# Designing an antibody Fv against SpoVG

The starting design is an antibody Fv, a pair of heavy and light variable domains, modelled against septation protein SpoVG from Heliobacterium. Every structure and binding outcome described here comes from computation rather than measurement.

Target sequence, possibly one domain of the protein: MKVTDVTIRKSFEDSDLEAIVSVTFNDYFVVHDIKIIKEQNNYYIEMPKHKRADGQLVNIASPTNPTVMQEITKAIIRAYQENAVSEDSMAKQD

Starting design: VH: EVQLVQSGAEVKKPGASVKVSCKASGYTFTTNAIHWVRQAPGQGLEWMGRIIIYNGDTNYAQKFQGRVTMTRDTSISTAYMELSRLRSDDTAVYYCARGTITYWGQGTLVTVSS VL: QSVLTQPPSVSEAPRQRVTISCSGSSSNIERWDVHWYQQLPGKAPKLLIYYNNFREAGVSDRFSGSKSGTSASLAISGLQSEDEADYYCAAIGRRGSNAVFGGGTKLTVL

Numbering runs sequentially along each chain. Binder residues are labelled heavy or light, and all others belong to the target.

The Fv sits across a target helix that carries Lys74, Ile77, Arg78, Tyr80, Gln81 and Glu82. CDR-H3 meets Arg78, Gln81 and Glu82, while CDR-H1 and CDR-H2 reach the loop beyond, at Ala84 and Val85. CDR-L2 covers the helix and the neighbouring stretch from Asn41 to Tyr43, and CDR-L3 extends toward Phe12 and Glu18.

Each trial modifies the running best, and its replacements carry forward only if it ranks better.

## Trial 1

With heavy Y54F and Y103F and light Y51S and R95H, predicted binding is about the same, so the starting design stays. Heavy Phe54 adds Met90 and Gln93 to its contact with Val85, but heavy Phe103 no longer rests on Arg78. Light Ser51 trades some packing for a hydrogen bond to Gln81. Light His95 bonds to Ser11 in place of Gln81, Asn83 and Ser86. Gains and losses may cancel.

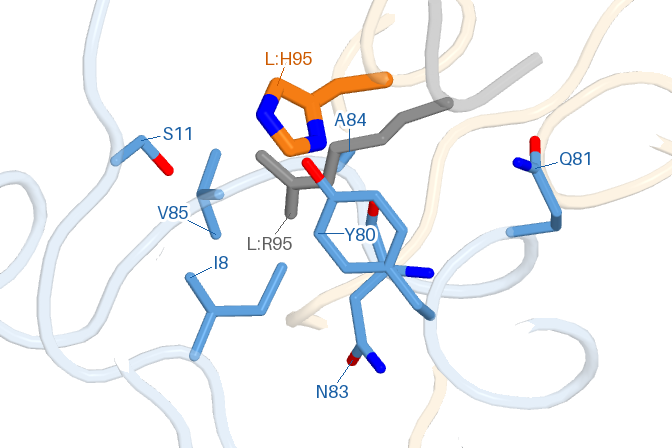
Light R95H near target Ser11, Tyr80 and Ala84, with the old side chain gray, the new one orange and target residues blue. Only one of the repeated predictions is pictured each time, with dashes for its possible hydrogen bonds; the discussion ignores those that don't recur across predictions.

## Trial 2

Heavy T31R and N32F with light Y51M and R94K rank better and become the running best. In CDR-H1, heavy Arg31 reaches a target strand that threonine did not, forming a salt bridge with Asp5 and a hydrogen bond to the Val6 backbone. Heavy Phe32 lies against Asn83 as well as Glu82.

Light Met51 keeps Tyr43 and Gln81 and exchanges Arg78 for Ile77, a natural partner for a flexible, nonpolar side chain. Light Lys94 retains the Glu18 salt bridge but drops a bond to Tyr80. The gain cannot be assigned to any one replacement.

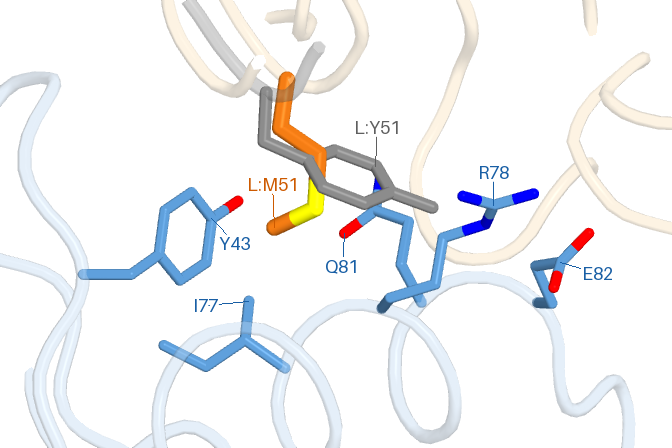
Light Y51M among target Tyr43, Ile77, Arg78 and Gln81.

## Trial 3

Heavy T100V together with light R95G makes computed binding go down. Heavy Val100 packs against Gln81 as threonine did. In CDR-L3, light Arg95 lay along Ile8, Tyr80, Gln81 and Asn83, whereas glycine only grazes Ala84. Losing that long side chain is the likelier cause.

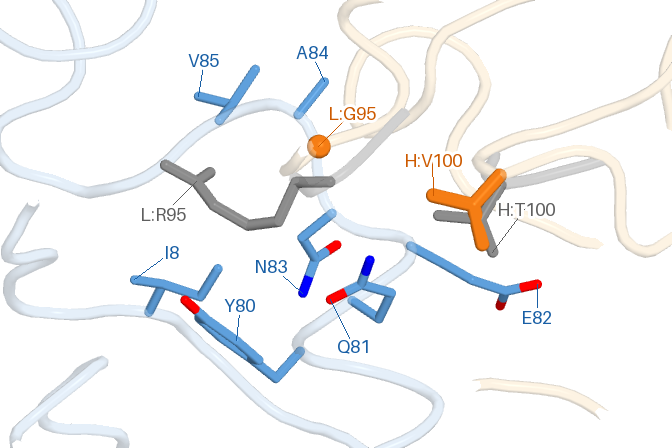
Light R95G and heavy T100V near target Ile8, Tyr80, Gln81 and Asn83.

## Trial 4

Heavy R98N and light Y50D are predicted to diminish binding. Heavy Asn98, in CDR-H3, loses the salt bridge with Glu82 and finds no other partner. Light Asp50, a framework residue, gains a salt bridge with Arg78 but gives up the tyrosine ring's packing on Lys74 and Arg78. The new charge pair apparently does not cover these losses.

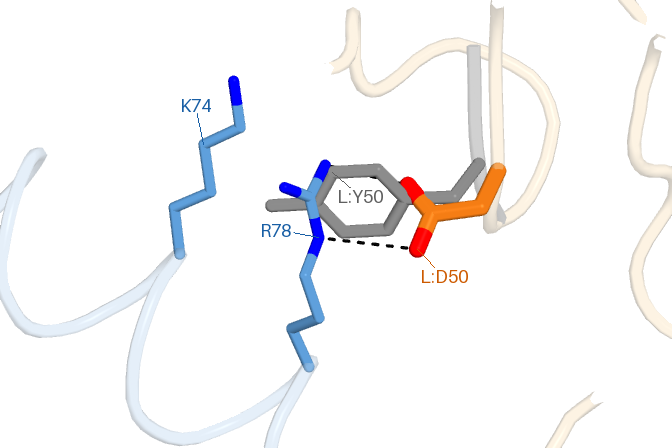
Light Y50D beside target Lys74 and Arg78.

## Trial 5

After heavy T100S and light L47R, predicted binding is stronger, and both carry forward. Heavy Thr100 only packed against Gln81, but serine hydrogen-bonds to its side chain and backbone, and uses its own backbone to bond to Glu82.

In the framework, light Leu47 hardly reached Arg78. Arginine there hydrogen-bonds to Gln81, despite bringing a positive charge near Arg78. Heavy Tyr103 also gains a bond to Arg78, and light Tyr50 one to the Lys74 backbone. This richer polar network plausibly explains the result.

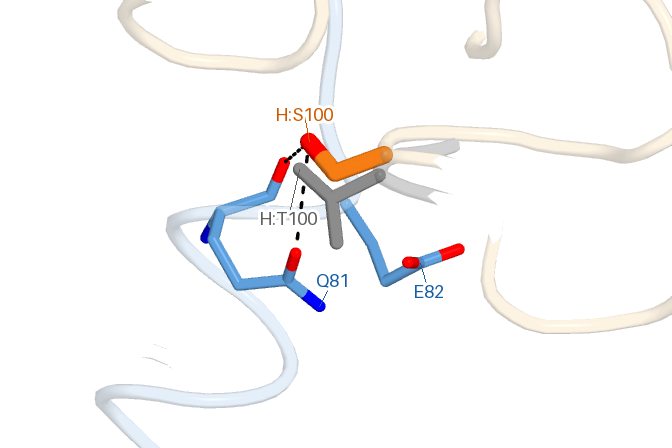
Heavy T100S next to target Gln81 and Glu82.

## Trial 6

The pairing of heavy R31K and R98M ranks worse. Heavy Lys31 preserves the links to Asp5 and Val6, although a hydrogen bond to Asn83 becomes simple packing. Uncharged heavy Met98 loses the Glu82 salt bridge, and heavy Ser100 also lets go of Glu82. As in trial 4, the setback may reflect leaving that carboxylate without its positive partner.

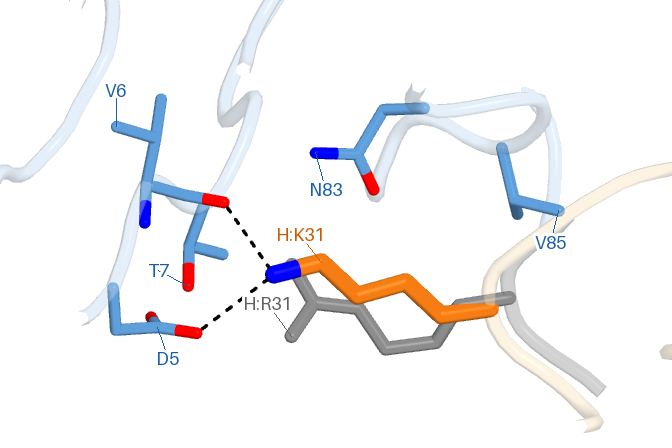
Heavy R31K near target Asp5, Val6 and Asn83.

## Trial 7

Light R47K and N52A lead to weaker predicted binding. Light Lys47 keeps the charge but misses Gln81 here, and light Ala52, in CDR-L2, cannot make asparagine's hydrogen bond to the Asn41 backbone. Light Asp33 also loses its salt bridge with Lys38, and light Asn53 its bond to Asn42, suggesting that this edge of the interface loosens.

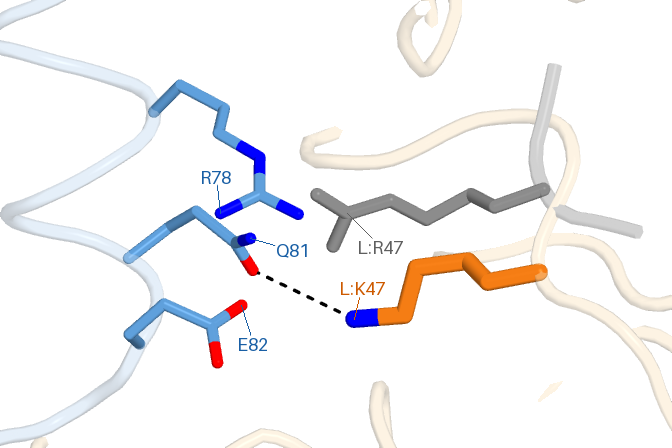
Light R47K near target Arg78, Gln81 and Glu82.

## Trial 8

Computed binding goes down with heavy A33L and light K94Y. Heavy Leu33, in CDR-H1, makes fuller contact with Ala84 than alanine did. Light Tyr94 keeps the bond to the Phe12 backbone, adds one to Ser11 and packs on Phe12 and Glu13, but cannot form the Glu18 salt bridge. Neighbouring light Arg95 slips off Ile8 and Asn83. Charge may matter more than bulk at light 94.

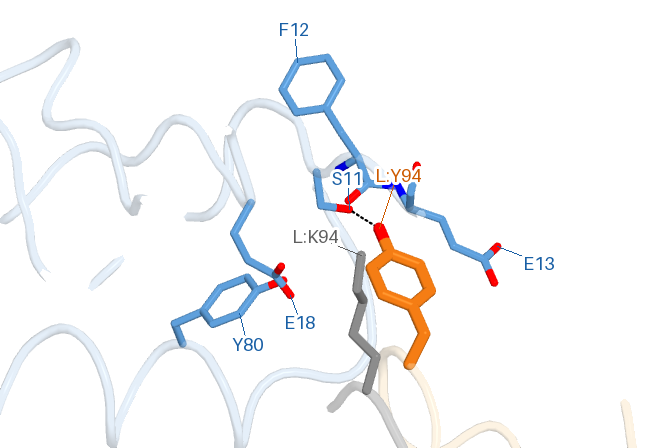
Light K94Y near target Ser11, Phe12, Glu13 and Glu18.

## Trial 9

Heavy Y54W and R98G, combined with light Y50W and R95L, rank worse. Both tryptophans cover more surface, heavy Trp54 adding Gln93 and light Trp50 adding Ile77 and Gln81, though the latter loses its bond to Lys74. Heavy Gly98 abandons the Glu82 salt bridge, and light Leu95 touches only Ala84. The larger rings do not appear to make up for the two arginines.

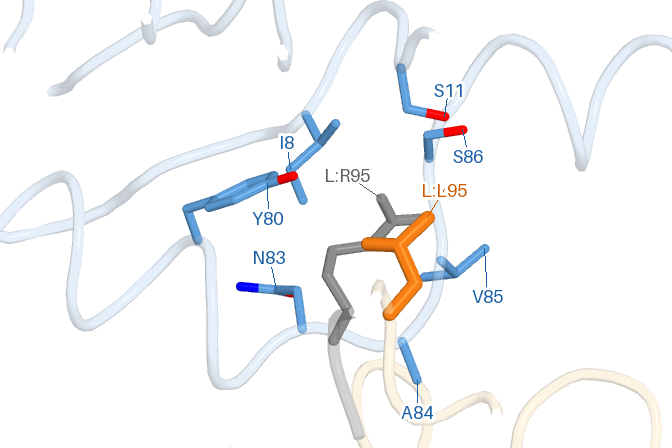
Light R95L near target Ile8, Tyr80, Asn83 and Ala84.

## Trial 10

With heavy R31P and light R47N, predicted binding is far weaker. Heavy Pro31 keeps the backbone bond with Ala84 but loses Asp5, Val6 and Asn83. Light Asn47 no longer bonds to Gln81, and the bond from heavy Tyr103 to Arg78 disappears. Shortening two long hydrogen-bond donors at once probably explains the size of the drop.

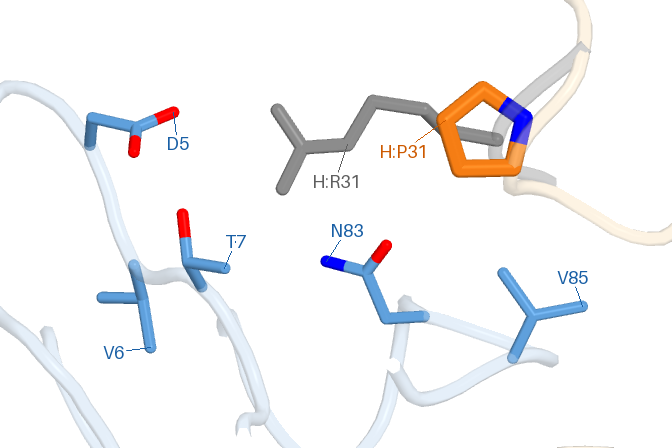
Heavy R31P near target Asp5, Val6 and Asn83.

## Trial 11

Heavy R31K with light E30G, R47L and M51Y is predicted to diminish binding greatly. Heavy Lys31 again holds Asp5 and Val6, and light 30, in CDR-L1, has no lasting contact in either form. Light Tyr51 packs on Arg78 instead of Tyr43.

Light Leu47 cannot hydrogen-bond to Gln81. Heavy Ser100 also loses its packing and a bond there, and heavy Tyr103 releases Arg78. The damage seems to centre on the network from trial 5.

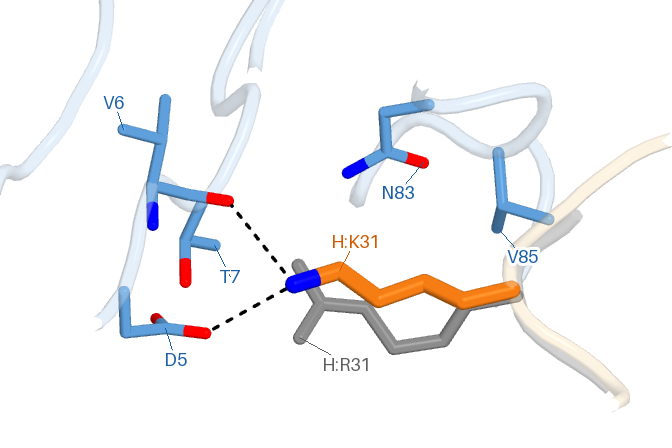
Heavy R31K beside target Asp5, Val6 and Asn83.

## Trial 12

A design carrying heavy F32N and light N52S, R95E and G96E ranks far worse. Heavy Asn32 swaps ring packing for a bond to the Glu82 backbone, and light Ser52 loses Asn41. Light Glu95 exchanges arginine's broad contact for a bond to the Ser86 backbone, while light Glu96 moves from a faint touch on Gln81 to packing on Ala84.

Heavy Arg31 also loses its bonds to Asn83 and Ala84. Two added negative charges may be poorly suited to an already acidic target.

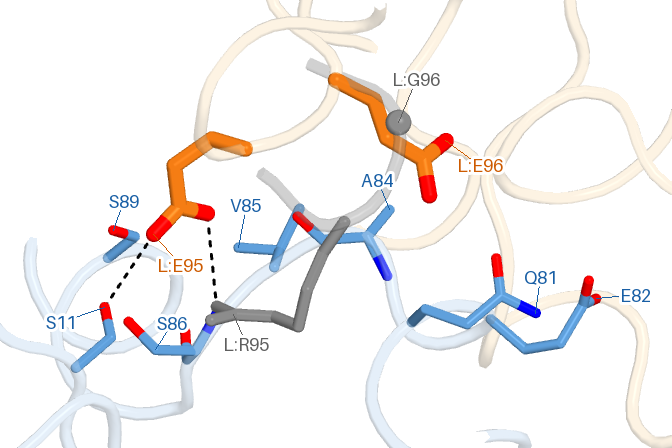
Light R95E and G96E near target Gln81, Ala84 and Ser86, with the old binder laid onto the new pose.

## Trial 13

Light Y50D and M51P make computed binding go down. Light Asp50 again pairs with Arg78, at the expense of ring packing and the bond to Lys74. Light Pro51 withdraws from Tyr43 and Ile77 and only brushes Asn41 and Gln81. Light Asn52 picks up Tyr43, but the lost cover over the helix probably outweighs this.

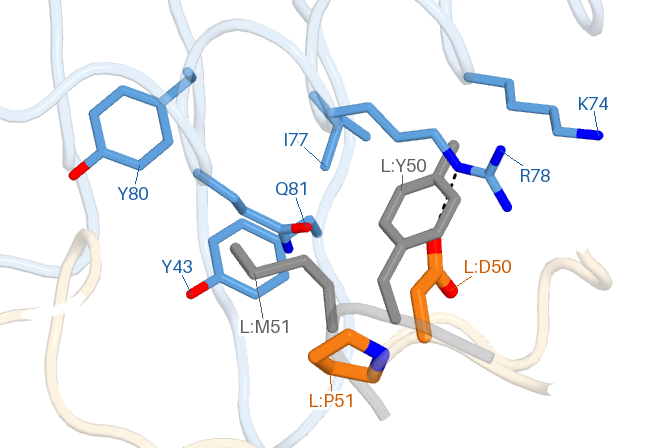
Light M51P and Y50D near target Tyr43, Lys74, Ile77 and Arg78.

## Trial 14

Predicted binding is weaker with light Y50H and N53Y. Light His50 still packs on Arg78 but makes no bond to the Lys74 backbone, and light Arg55 loses its own bond to Lys74. Light Tyr53, in CDR-L2, packs on Asn42 instead of bonding to it and gains a bond to the Tyr43 backbone. Light Arg47 shifts from Gln81 to Glu82. With so many exchanges, the contacts give no clear cause.

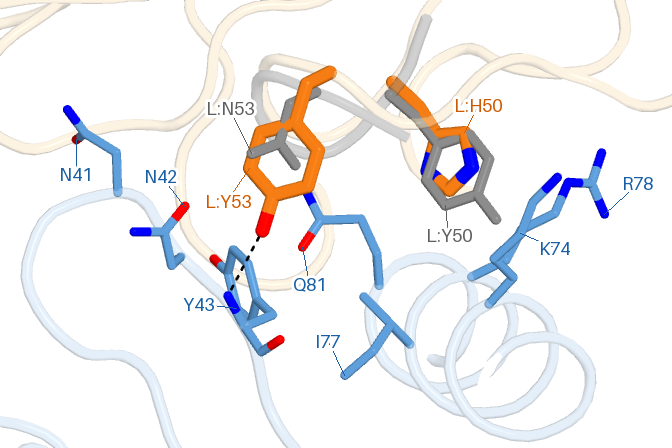
Light N53Y and Y50H near target Asn42, Tyr43, Lys74 and Arg78.

## Trial 15

Heavy S100N and light D33A are predicted to boost binding, and both enter the running best. Heavy Asn100 hydrogen-bonds to the backbone of Gln81, Glu82 and Asn83, where serine reached only that of Gln81. An amide suits the end of a helix, where backbone groups often lack partners.

In CDR-L1, light Ala33 gives up the Lys38 salt bridge and nearly all contact with Tyr43, so those contacts look dispensable in this setting. Light His35, Tyr50 and Phe54 gain packing on Gln81, Ile77 and Thr73, respectively. Either replacement could contribute to this closer fit.

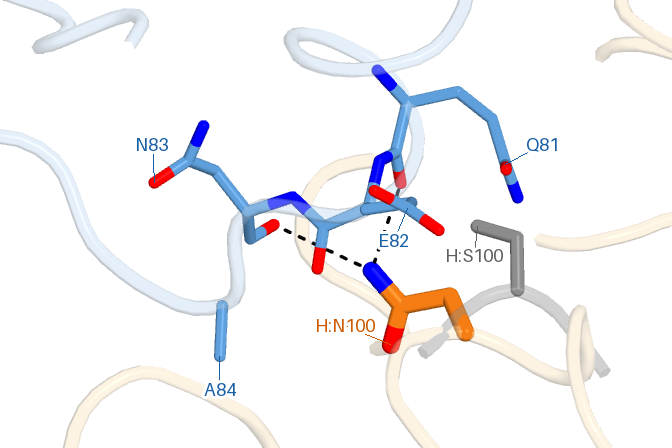
Heavy S100N beside target Gln81, Glu82 and Asn83.

## Trial 16

Heavy N55S and light Y50F leave computed binding essentially level and are not kept. Heavy 55, in CDR-H2, loses only a marginal contact with Gln93. Light Phe50 lacks the hydroxyl that bonds to Lys74 but still packs on Ile77 and Arg78, which suggests that the ring matters more than the hydroxyl.

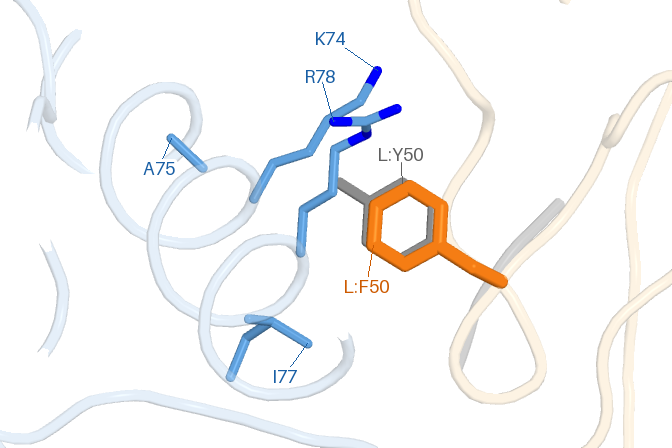
Light Y50F near target Lys74, Ile77 and Arg78.

## Trial 17

Heavy F32Y, Y54G and N100S with light R47L send computed binding sharply down. Heavy Tyr32 keeps Glu82 and adds Asn83, but heavy Gly54 vacates the nonpolar patch of Val85 and Met90. Heavy Ser100 now merely packs on Gln81, and light Leu47 cannot bond to it. Serine formed several bonds when light Arg47 was present, so these two positions may support each other.

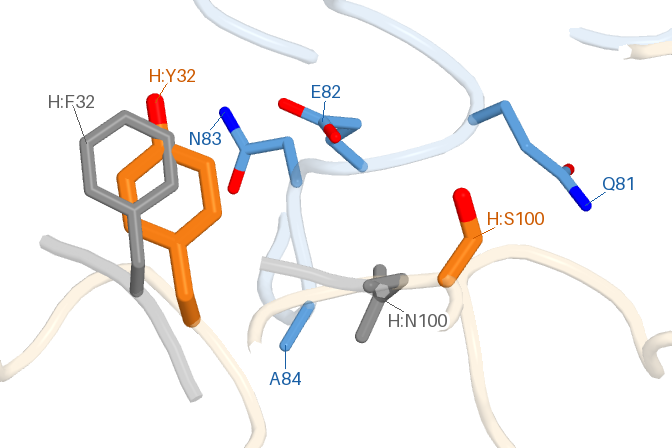
Heavy N100S and F32Y near target Gln81, Glu82 and Asn83.

## Trial 18

Heavy F32L plus light R47K ranks worse. Heavy Leu32 still packs on Glu82, and this time light Lys47 keeps the bond to Gln81. Heavy Asn100, however, loses its bonds to the Gln81 and Asn83 backbone and engages the Gln81 side chain instead. The cost may therefore be indirect, through the placement of CDR-H3.

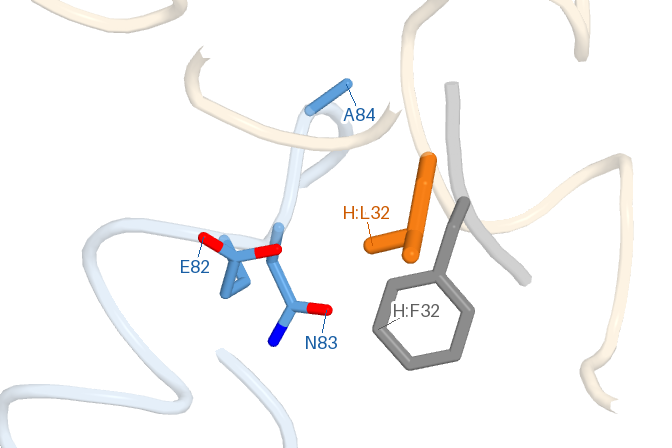
Heavy F32L near target Glu82, Asn83 and Ala84.

## The final design

The overall best comes from trial 15. It ranks far better than the start, and its interface is predicted with confidence. It carries heavy T31R, N32F and T100N, and light D33A, L47R, Y51M and R94K.

Final sequence: VH: EVQLVQSGAEVKKPGASVKVSCKASGYTFTRFAIHWVRQAPGQGLEWMGRIIIYNGDTNYAQKFQGRVTMTRDTSISTAYMELSRLRSDDTAVYYCARGNITYWGQGTLVTVSS VL: QSVLTQPPSVSEAPRQRVTISCSGSSSNIERWAVHWYQQLPGKAPKRLIYMNNFREAGVSDRFSGSKSGTSASLAISGLQSEDEADYYCAAIGKRGSNAVFGGGTKLTVL

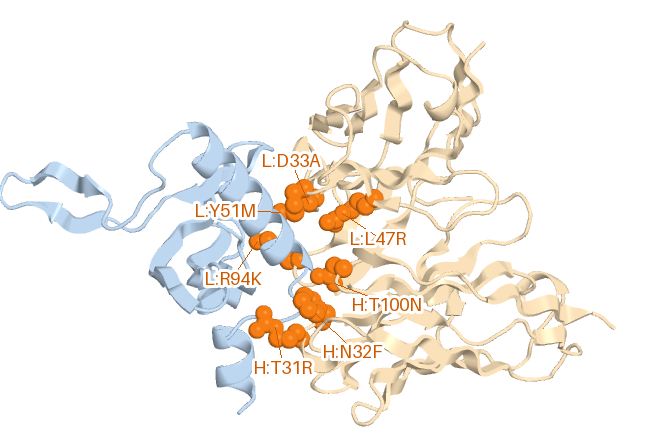
The final complex, with the target pale blue, the binder pale orange and side chains that differ from the start as orange spheres.

## What this target wants from a binder

Every trial combines replacements, so preferences at single positions are inferences. The predictions favor a polar network around Gln81 and Glu82, with asparagine at heavy 100 bonding to the target backbone, arginine at light 47 reaching Gln81, and arginine at heavy 98 pairing with Glu82. Farther out, they favor long, positive side chains: heavy Arg31 for Asp5, light Lys94 for Glu18, and light Arg95 lying across Ile8 and Tyr80.

The favored packing comes from tyrosine or phenylalanine at light 50 over Ile77 and Arg78, methionine at light 51 against Tyr43 and Ile77, phenylalanine at heavy 32 on Glu82, and an aromatic ring at heavy 54 over Val85 and Met90. Light Asn52 supplies a bond to Asn41, while light 33 can be small and uncharged.

The predictions argue against replacing light Arg47 even with lysine, removing the charge at heavy 98 or light 94, adding acids to CDR-L3, putting proline at heavy 31 or light 51, and trading the ring at light 50 for a salt bridge.